Nanobody variants against an MmcQ/YjbR family protein

Target, an MmcQ/YjbR family DNA-binding protein from Actinomycetota: MNEELLAELRRLPDVEVERSQWTGEPAIWIDGREIVHAHGDWVEIRLTGKLINRLDDERALRRARASDWVMVDKAEHAFVLELTRQALEANRRTD

Starting nanobody binder, numbered sequentially: QVQLQESGGGLVQAGSSLRLACAATGSILFILLMGWYRQAPGKQRGMVAIITSDGQTKYADSVKGRFTISRDNAKNTVYLQMNSLKPEDTATYYCHAEILVDADNPFAYEDYWGQGTQVTVSS

A model of the two together, with the target as the first chain:
């Protein structure tokens, strides 16, 4: 994840930037849940199965293991930001 | 301990077709995706086509409608059918794979690259 994209993501409400539990690199967290990380040319974003099933956009590729994660080309900054806002809503703890 | 081996490149005239193949061999836990990248002299390596383990595909705009990526999961092999070849398609074509390297970490994928196969399209 490049510095420009990380800086944009850090400004989202209630976001913490901490090391990924899986990669050890900077990742985006909400309420103790890791929701965005990068590897290679991809940014991976944690949504829900329902959101992914409704997502009809070629820029998002579902991970093959029926996970809650999609992969987006790291150059797609605006799309990453849009999906991250949805990820925040989906992963924010209630109560 | 994983190796990617490309085949199927060559010299062809514009308008011709070629089919590239890439086989992944070695200690393979799970292949998340495979694909093809290309690099012409003096240019950066660029994505051509990728295919995920569940069959999702993505193509560079310059090859949409002409190139088709497919996958044989039983053989850990990816194919690139290249139709209506143009001189602008001349490049070294590299096979790429993201492969799981740690069964206990669902995001422990590493990138593997083939040595490349030359495709030359003459006008």
């Amino acid at each position: 994840m490049n510095e420009e994209l990380l800086a944009e993501l850090r400004r989202l409400p209630d976001v913490e930037v901490e090391r990924s539990q899986w990669t050890g690199e900077p990742a985006i967290w909400i309420d103790g849940r890791e929701i965005v990380h990068a590897h290679g040319d991809w940014v991976e974003i944690r949504l829900t199965g329902k959101l992914i099933n409704r997502l009809d956009d070629e820029r998002a590729l579902r991970r093959a293991r029926a996970s809650d994660w999609v992969m987006v080309d790291k150059a797609e900054h605006a799309f990453v930001l849009e999906l991250t806002r949805q990820a925040l809503e989906a992963n924010r703890r209630t109560d | 301990q994983v190796q990617l081996q490309e085949s199927g490149g060559g010299l062809v005239q514009a308008g011709s077709s070629l089919r590239l193949a890439c086989a992944a061999t070695g200690s393979i836990l799970f292949i998340l995706l495979m694909g093809w990248y290309r690099q012409a002299p003096g240019k950066q390596r660029g994505m051509v086509a990728i295919i995920t383990s569940d069959g999702q595909t993505k193509y560079a705009d310059s090859v949409k409608g002409r190139f088709t990526i497919s996958r044989d999961n039983a053989k850990n092999t990816v194919y690139l059918q290249m139709n209506s070849l143009k001189p602008e398609d001349t490049a070294t074509y590299y096979c790429h794979a993201e492969i799981l390297v740690d069964a206990d970490n669902p995001f422990a994928y590493e990138d593997y690259w083939g040595q490349g196969t030359q495709v030359t399209v003459s006008s």

Every structure and every effect on binding described here comes from computation, not from experiment.

Variant 1. The binder receives L32→N in CDR1 and D54→L in CDR2. L32 grazes target A64 and M71, and D54 grazes target R62 and A64. When both replacements are applied, contact with the target should strengthen greatly, and this variant becomes the parent, the base for further replacements. N32 stays peripheral, while L54 rests against target R62, R63 and A64. Leucine plausibly suits the alanine and the arginines' hydrocarbon stems, though neither replacement is tested alone.

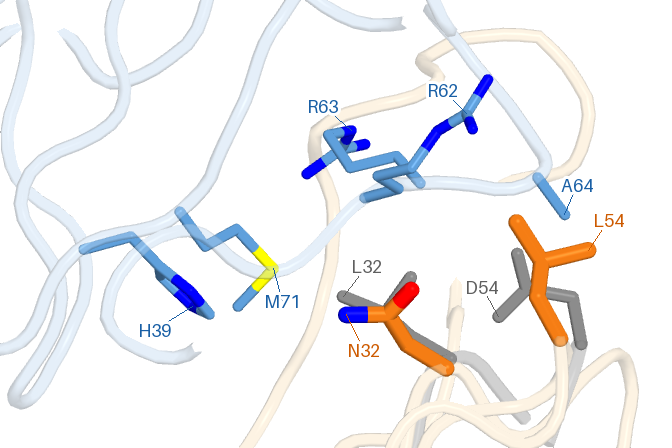
D54→L and L32→N (old side chains gray, new orange) with target H39, R62, R63, A64 and M71 (blue). Here and below, any dashes link polar atoms that lie close in one sampled model; a bond that most other predictions lack is treated as absent in the text.

Variant 2. I50→D in CDR2 accompanies F107→G in CDR3. I50 lies against target W42, and F107 against target W22, H37, E44, R63, A66 and W69. With these replacements, the binder's predicted hold loosens sharply, and the parent stays. Neither new residue can be placed reliably, but losing hydrophobic packing is a likely cause.

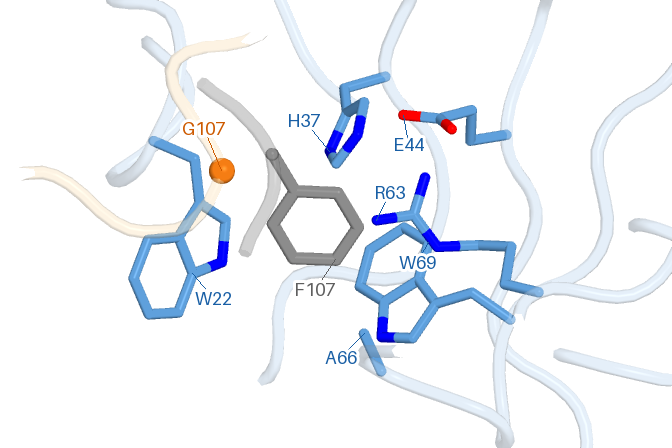
F107→G, overlaid on the parent's pose, with target W22, H37, R63 and W69.

Variant 3. The replacements are K58→L in CDR2 and A103→E in CDR3. Binder K58 skims target E58, R59, L61 and D73, and A103 skims target R65. The model says the pair strengthens the interface, so both carry forward. L58 only brushes target W42, E58 and L61, and E103 has no lasting contact, leaving the gain unexplained.

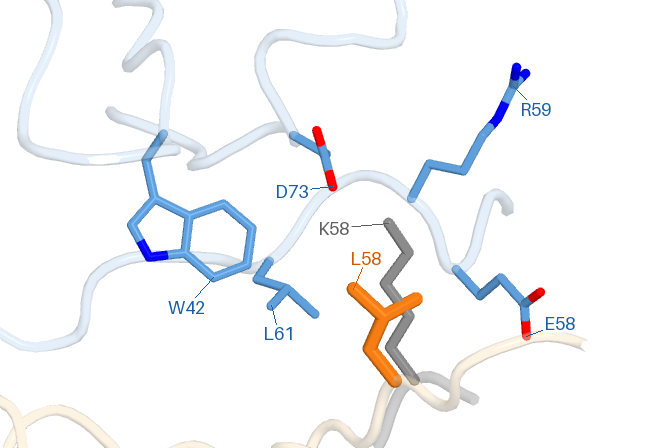
K58→L with target W42, E58, R59, L61 and D73.

Variant 4. T52→S in CDR2 joins F107→D. T52 rests on target L61, and F107 fills the pocket around target W22, H37 and W69. This is probably a much worse binder, by prediction, and is dropped. The model finds no dependable placement for either residue. A small, charged aspartate is presumably a poor substitute for a ring among aromatic neighbors.

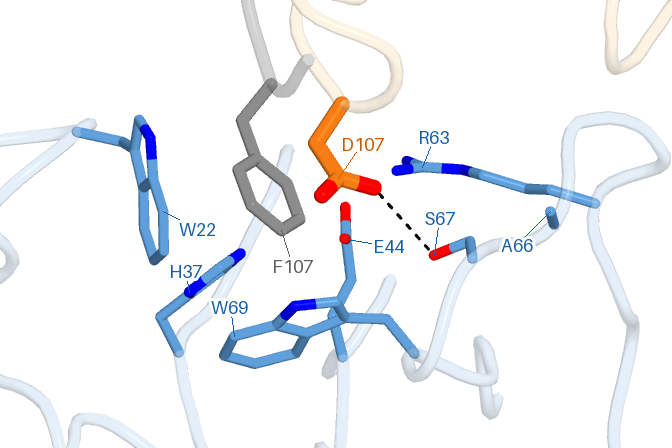
F107→D with target W22, H37, E44, R63 and W69.

Variant 5. L58→F is paired with F107→W. L58 lightly touches target W42, E58 and L61, while F107 occupies its pocket. Computed against the parent, the outcome is strongly negative for binding, and neither is kept. Yet F58 meets target W42, R59, L61 and D73, and W107 retains the pocket contacts. The contacts do not explain the loss, though strain from larger rings is possible.

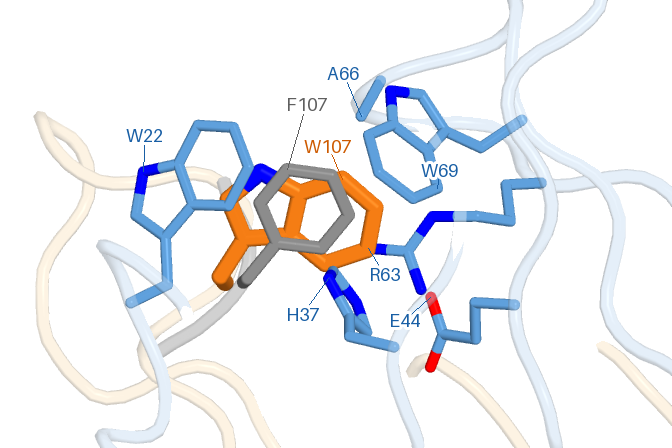
F107→W with target W22, H37, R63, A66 and W69.

Variant 6. S53→W in CDR2 comes with Y109→I in CDR3. S53 grazes target A64, while Y109 leans on target H39 and R63 and hydrogen-bonds to target E44. As for predicted binding, it is essentially unaffected, and the parent stays. W53 settles against target A64, and I109 keeps only target H39. Either the tyrosine's extra contacts are dispensable or new packing offsets their loss.

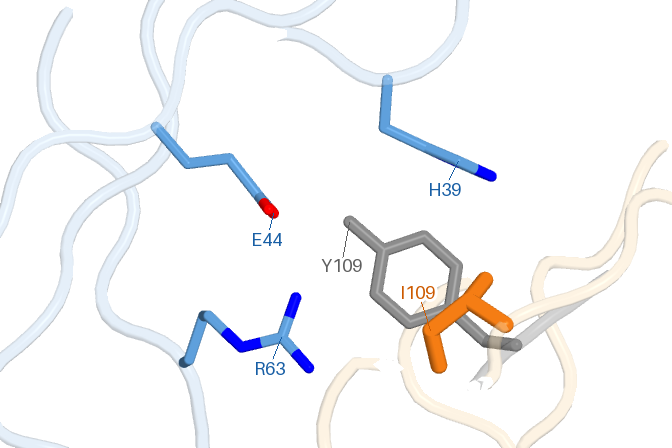
Y109→I with target H39, E44 and R63.

Variant 7. The binder takes L54→F and Y109→V. L54 contacts target R62 and A64, and Y109 contacts target H39, E44 and R63. When these are applied, predicted binding should persist about unchanged, so the parent remains. F54 keeps leucine's partners, V109 keeps target H39, and binder E98 gains a salt bridge to target R63. Position 54 seems to accept either hydrophobic side chain.

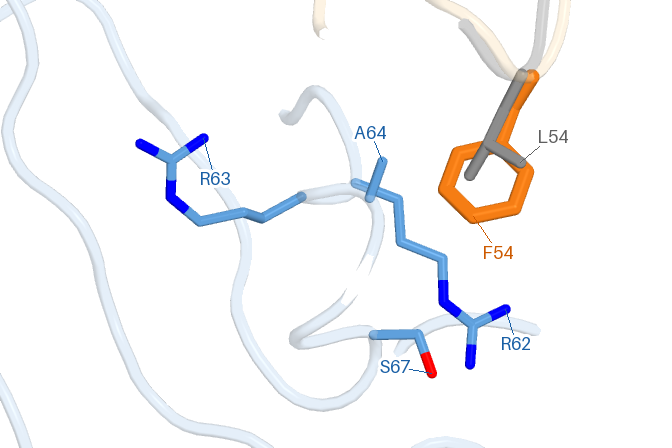
L54→F with target R62, R63, A64 and S67.

Variant 8. N105→A and F107→R both fall in CDR3. N105 rests on target W22, which also lines the pocket holding F107. With this pair, the modelled hold loosens greatly, and the parent stays. A105 loses its contact. R107 hydrogen-bonds to target H37 and forms a salt bridge with target E44, but sits near the positive target R63. Repulsion and the cost of burying a charge may outweigh the new bonds.

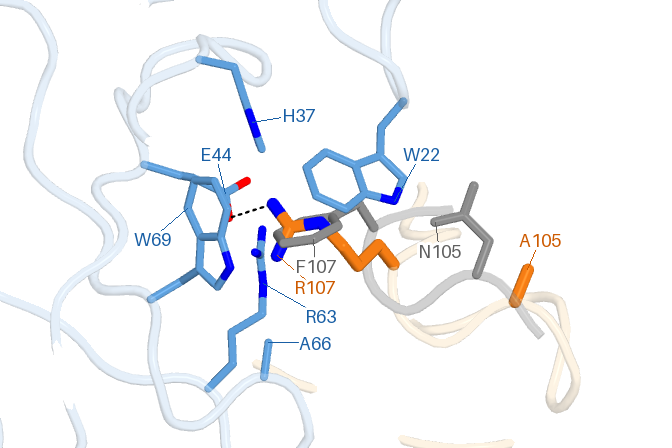
F107→R and N105→A with target W22, H37, E44 and R63.

Variant 9. S53→A accompanies E98→M in CDR3. S53 brushes target A64, and E98 brushes target H39 and W42. The model says these replacements strengthen the interface, making this the parent. A53 remains marginal, whereas M98 lies against target H39 and M71, and binder N105 gains a hydrogen bond to the backbone of target W22. Flexible, nonpolar methionine may fit this patch better than glutamate, although its effect is not isolated.

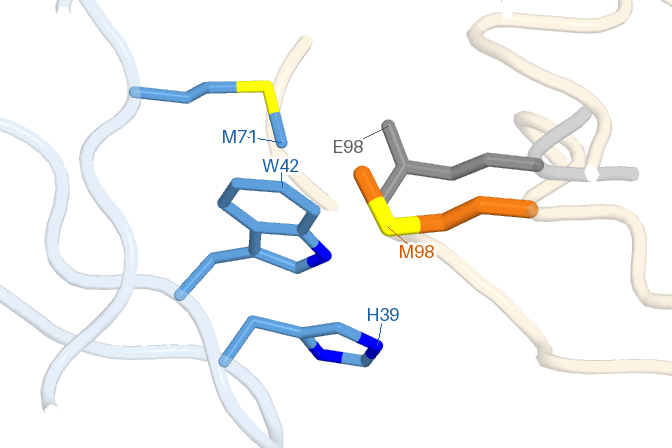
E98→M with target H39, W42 and M71.

Variant 10. L33→Y in CDR1 joins Y109→W. L33 sits against target W42 and M71, while Y109 contacts target H39 and hydrogen-bonds to target E44 and R63. The prediction marks this as probably a worse binder, and it is dropped. Y33 adds a hydrogen bond to target W42, and W109 keeps the bond to target E44 but loses that to R63. Extra bulk at either position may be responsible.

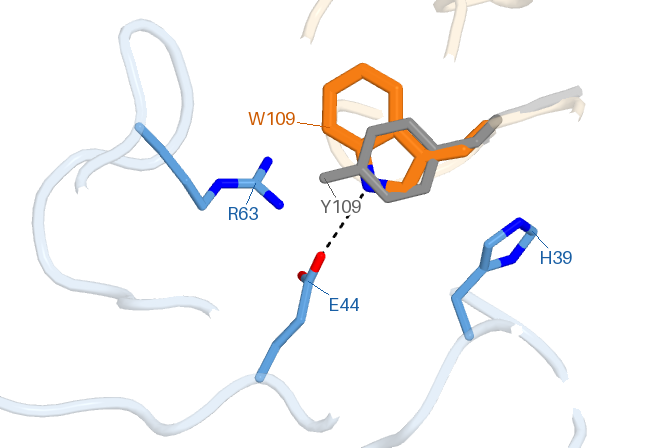
Y109→W with target H39, E44 and R63.

Variant 11. The replacements are L33→I and F107→S. L33 touches target W42 and M71, and F107 spans its pocket. Relative to the parent, the computed outcome is heavily negative for binding, so neither is retained. I33 keeps leucine's partners, but S107 has only packing against target W22 and a backbone hydrogen bond with target H39. The vacated pocket is the likelier cause.

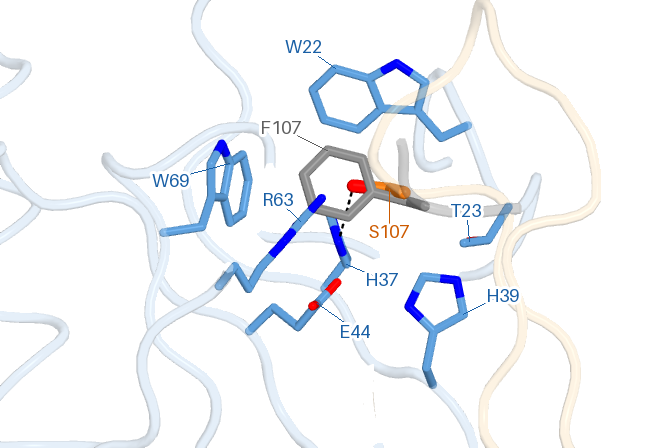
F107→S with target W22, H37, H39 and W69.

Variant 12. F30→Q in CDR1 is combined with N105→E. F30 rests on target A64 and R65, and N105 lies against target W22 and bonds to its backbone. In this case predicted binding suffers, and the parent stays. Both new residues merely graze those partners, so lost packing at either site, or the lost hydrogen bond, could account for the decline.

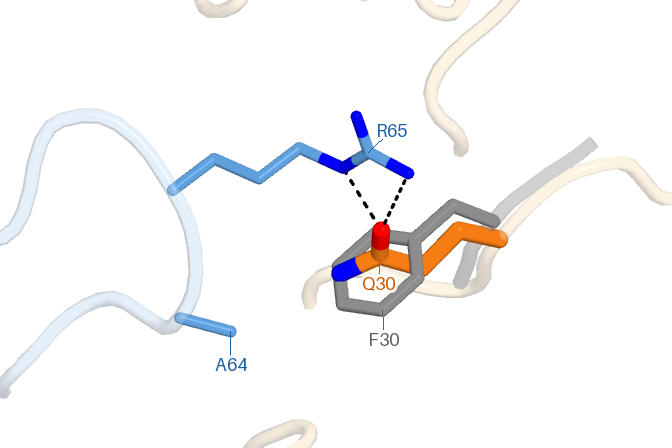
F30→Q with target A64 and R65.

Variant 13. L33→M comes with D111→G in CDR3. L33 contacts target W42 and M71, and D111 touches and hydrogen-bonds to target H39. When both are applied, contact with the target should weaken, and the parent is kept. M33 preserves leucine's contacts, while G111 makes no stable ones. Losing the bond, or making the loop more flexible with glycine, may be the cost.

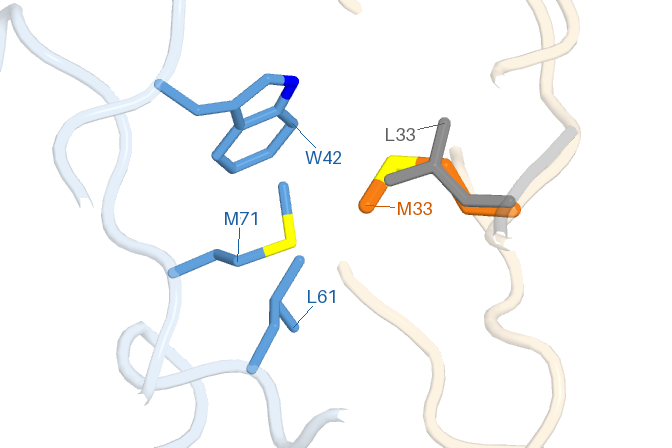
L33→M with target W42, L61 and M71.

Variant 14. The binder takes L33→E and L58→V. L33 lies on target W42 and M71, and binder L58 on target E58. With these replacements, the predicted hold loosens, and the parent stays. E33 trades packing for a hydrogen bond to target W42, V58 shifts to target L61, and binder K64 loses its salt bridge to target E58. A carboxylate probably suits the nonpolar patch under position 33 poorly.

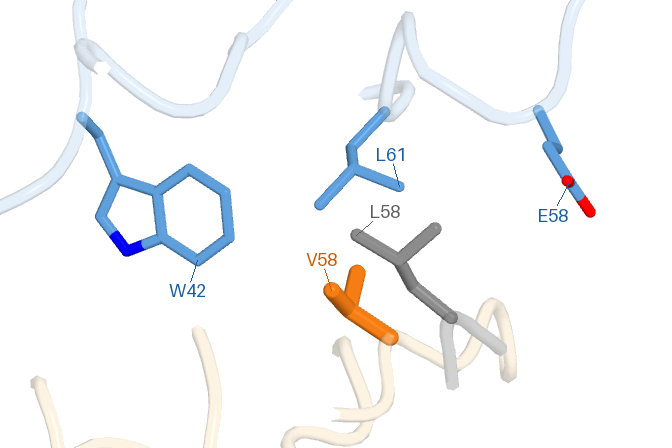
L58→V with target W42, E58 and L61.

Variant 15. L54→D and M98→E restore starting residues. L54 lies along target R62, R63 and A64, and M98 against target H39 and M71. Computed against the parent, the result is strongly negative for binding, and both are discarded. D54 only skims target R62 and A64, while E98 forms a salt bridge with target R63. Packing apparently matters more here than charge pairing.

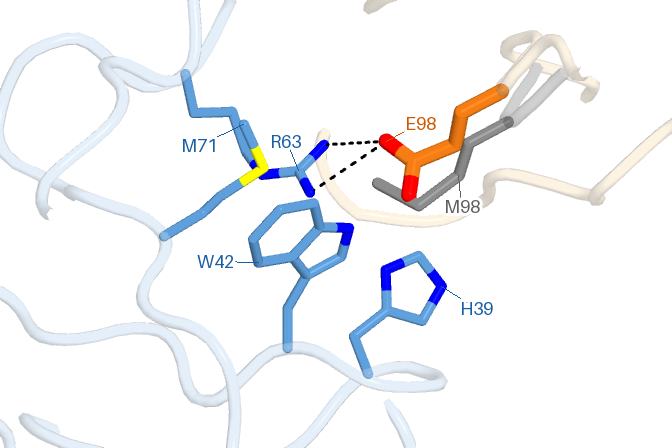
M98→E with target H39, W42, R63 and M71.

Variant 16. L58→K is paired with E110→A in CDR3. Binder L58 rests on target E58, and E110 has no persistent contact. For this pair, modelled binding is about unaffected, and the parent stays. K58 brushes target W42, L61 and D73, and A110 remains out of contact. This suggests that leucine at 58 is not essential, despite its arrival in variant 3.

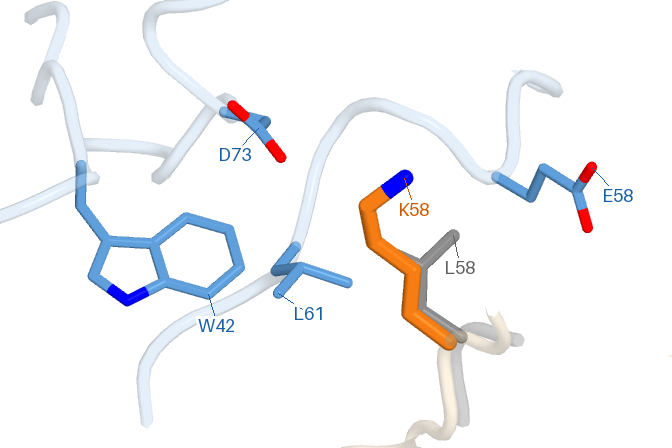
L58→K with target W42, E58, L61 and D73.

The best design is variant 9, carrying L32→N, S53→A, D54→L, K58→L, E98→M and A103→E. It is predicted to bind far better than the start, with a confidently modelled interface.

Final sequence: QVQLQESGGGLVQAGSSLRLACAATGSILFINLMGWYRQAPGKQRGMVAIITALGQTLYADSVKGRFTISRDNAKNTVYLQMNSLKPEDTATYYCHAMILVDEDNPFAYEDYWGQGTQVTVSS

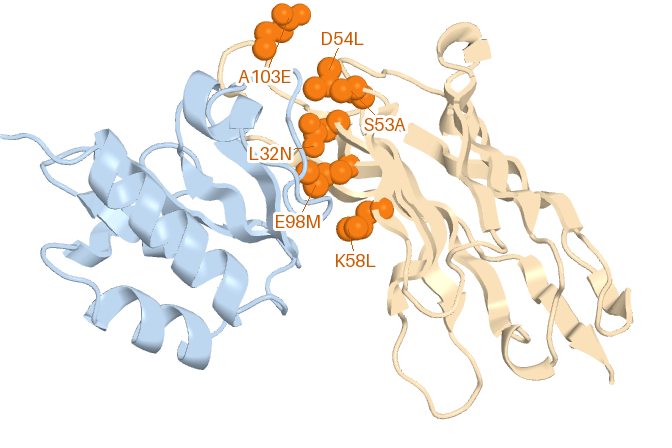
The final complex, with the target pale blue, the binder pale orange and side chains that differ from the start as orange spheres.

The predictions favor phenylalanine at binder position 107, in the pocket around target W22, H37, R63 and W69. Every variant replacing it fares far worse, even with tryptophan, although each also carries another replacement. They favor leucine or phenylalanine at 54, against target R62 and A64, and methionine at 98, against target H39 and M71.

Leucine is the best-supported choice at binder position 33, facing target W42 and M71. Binder F30, N105 and D111 also appear worth keeping, again on paired evidence, while positions 53, 58 and 109 tolerate some variation. The predictions argue against shrinking, enlarging or charging residue 107, and against acidic residues at 33, 54 and 98, despite the site's many arginines.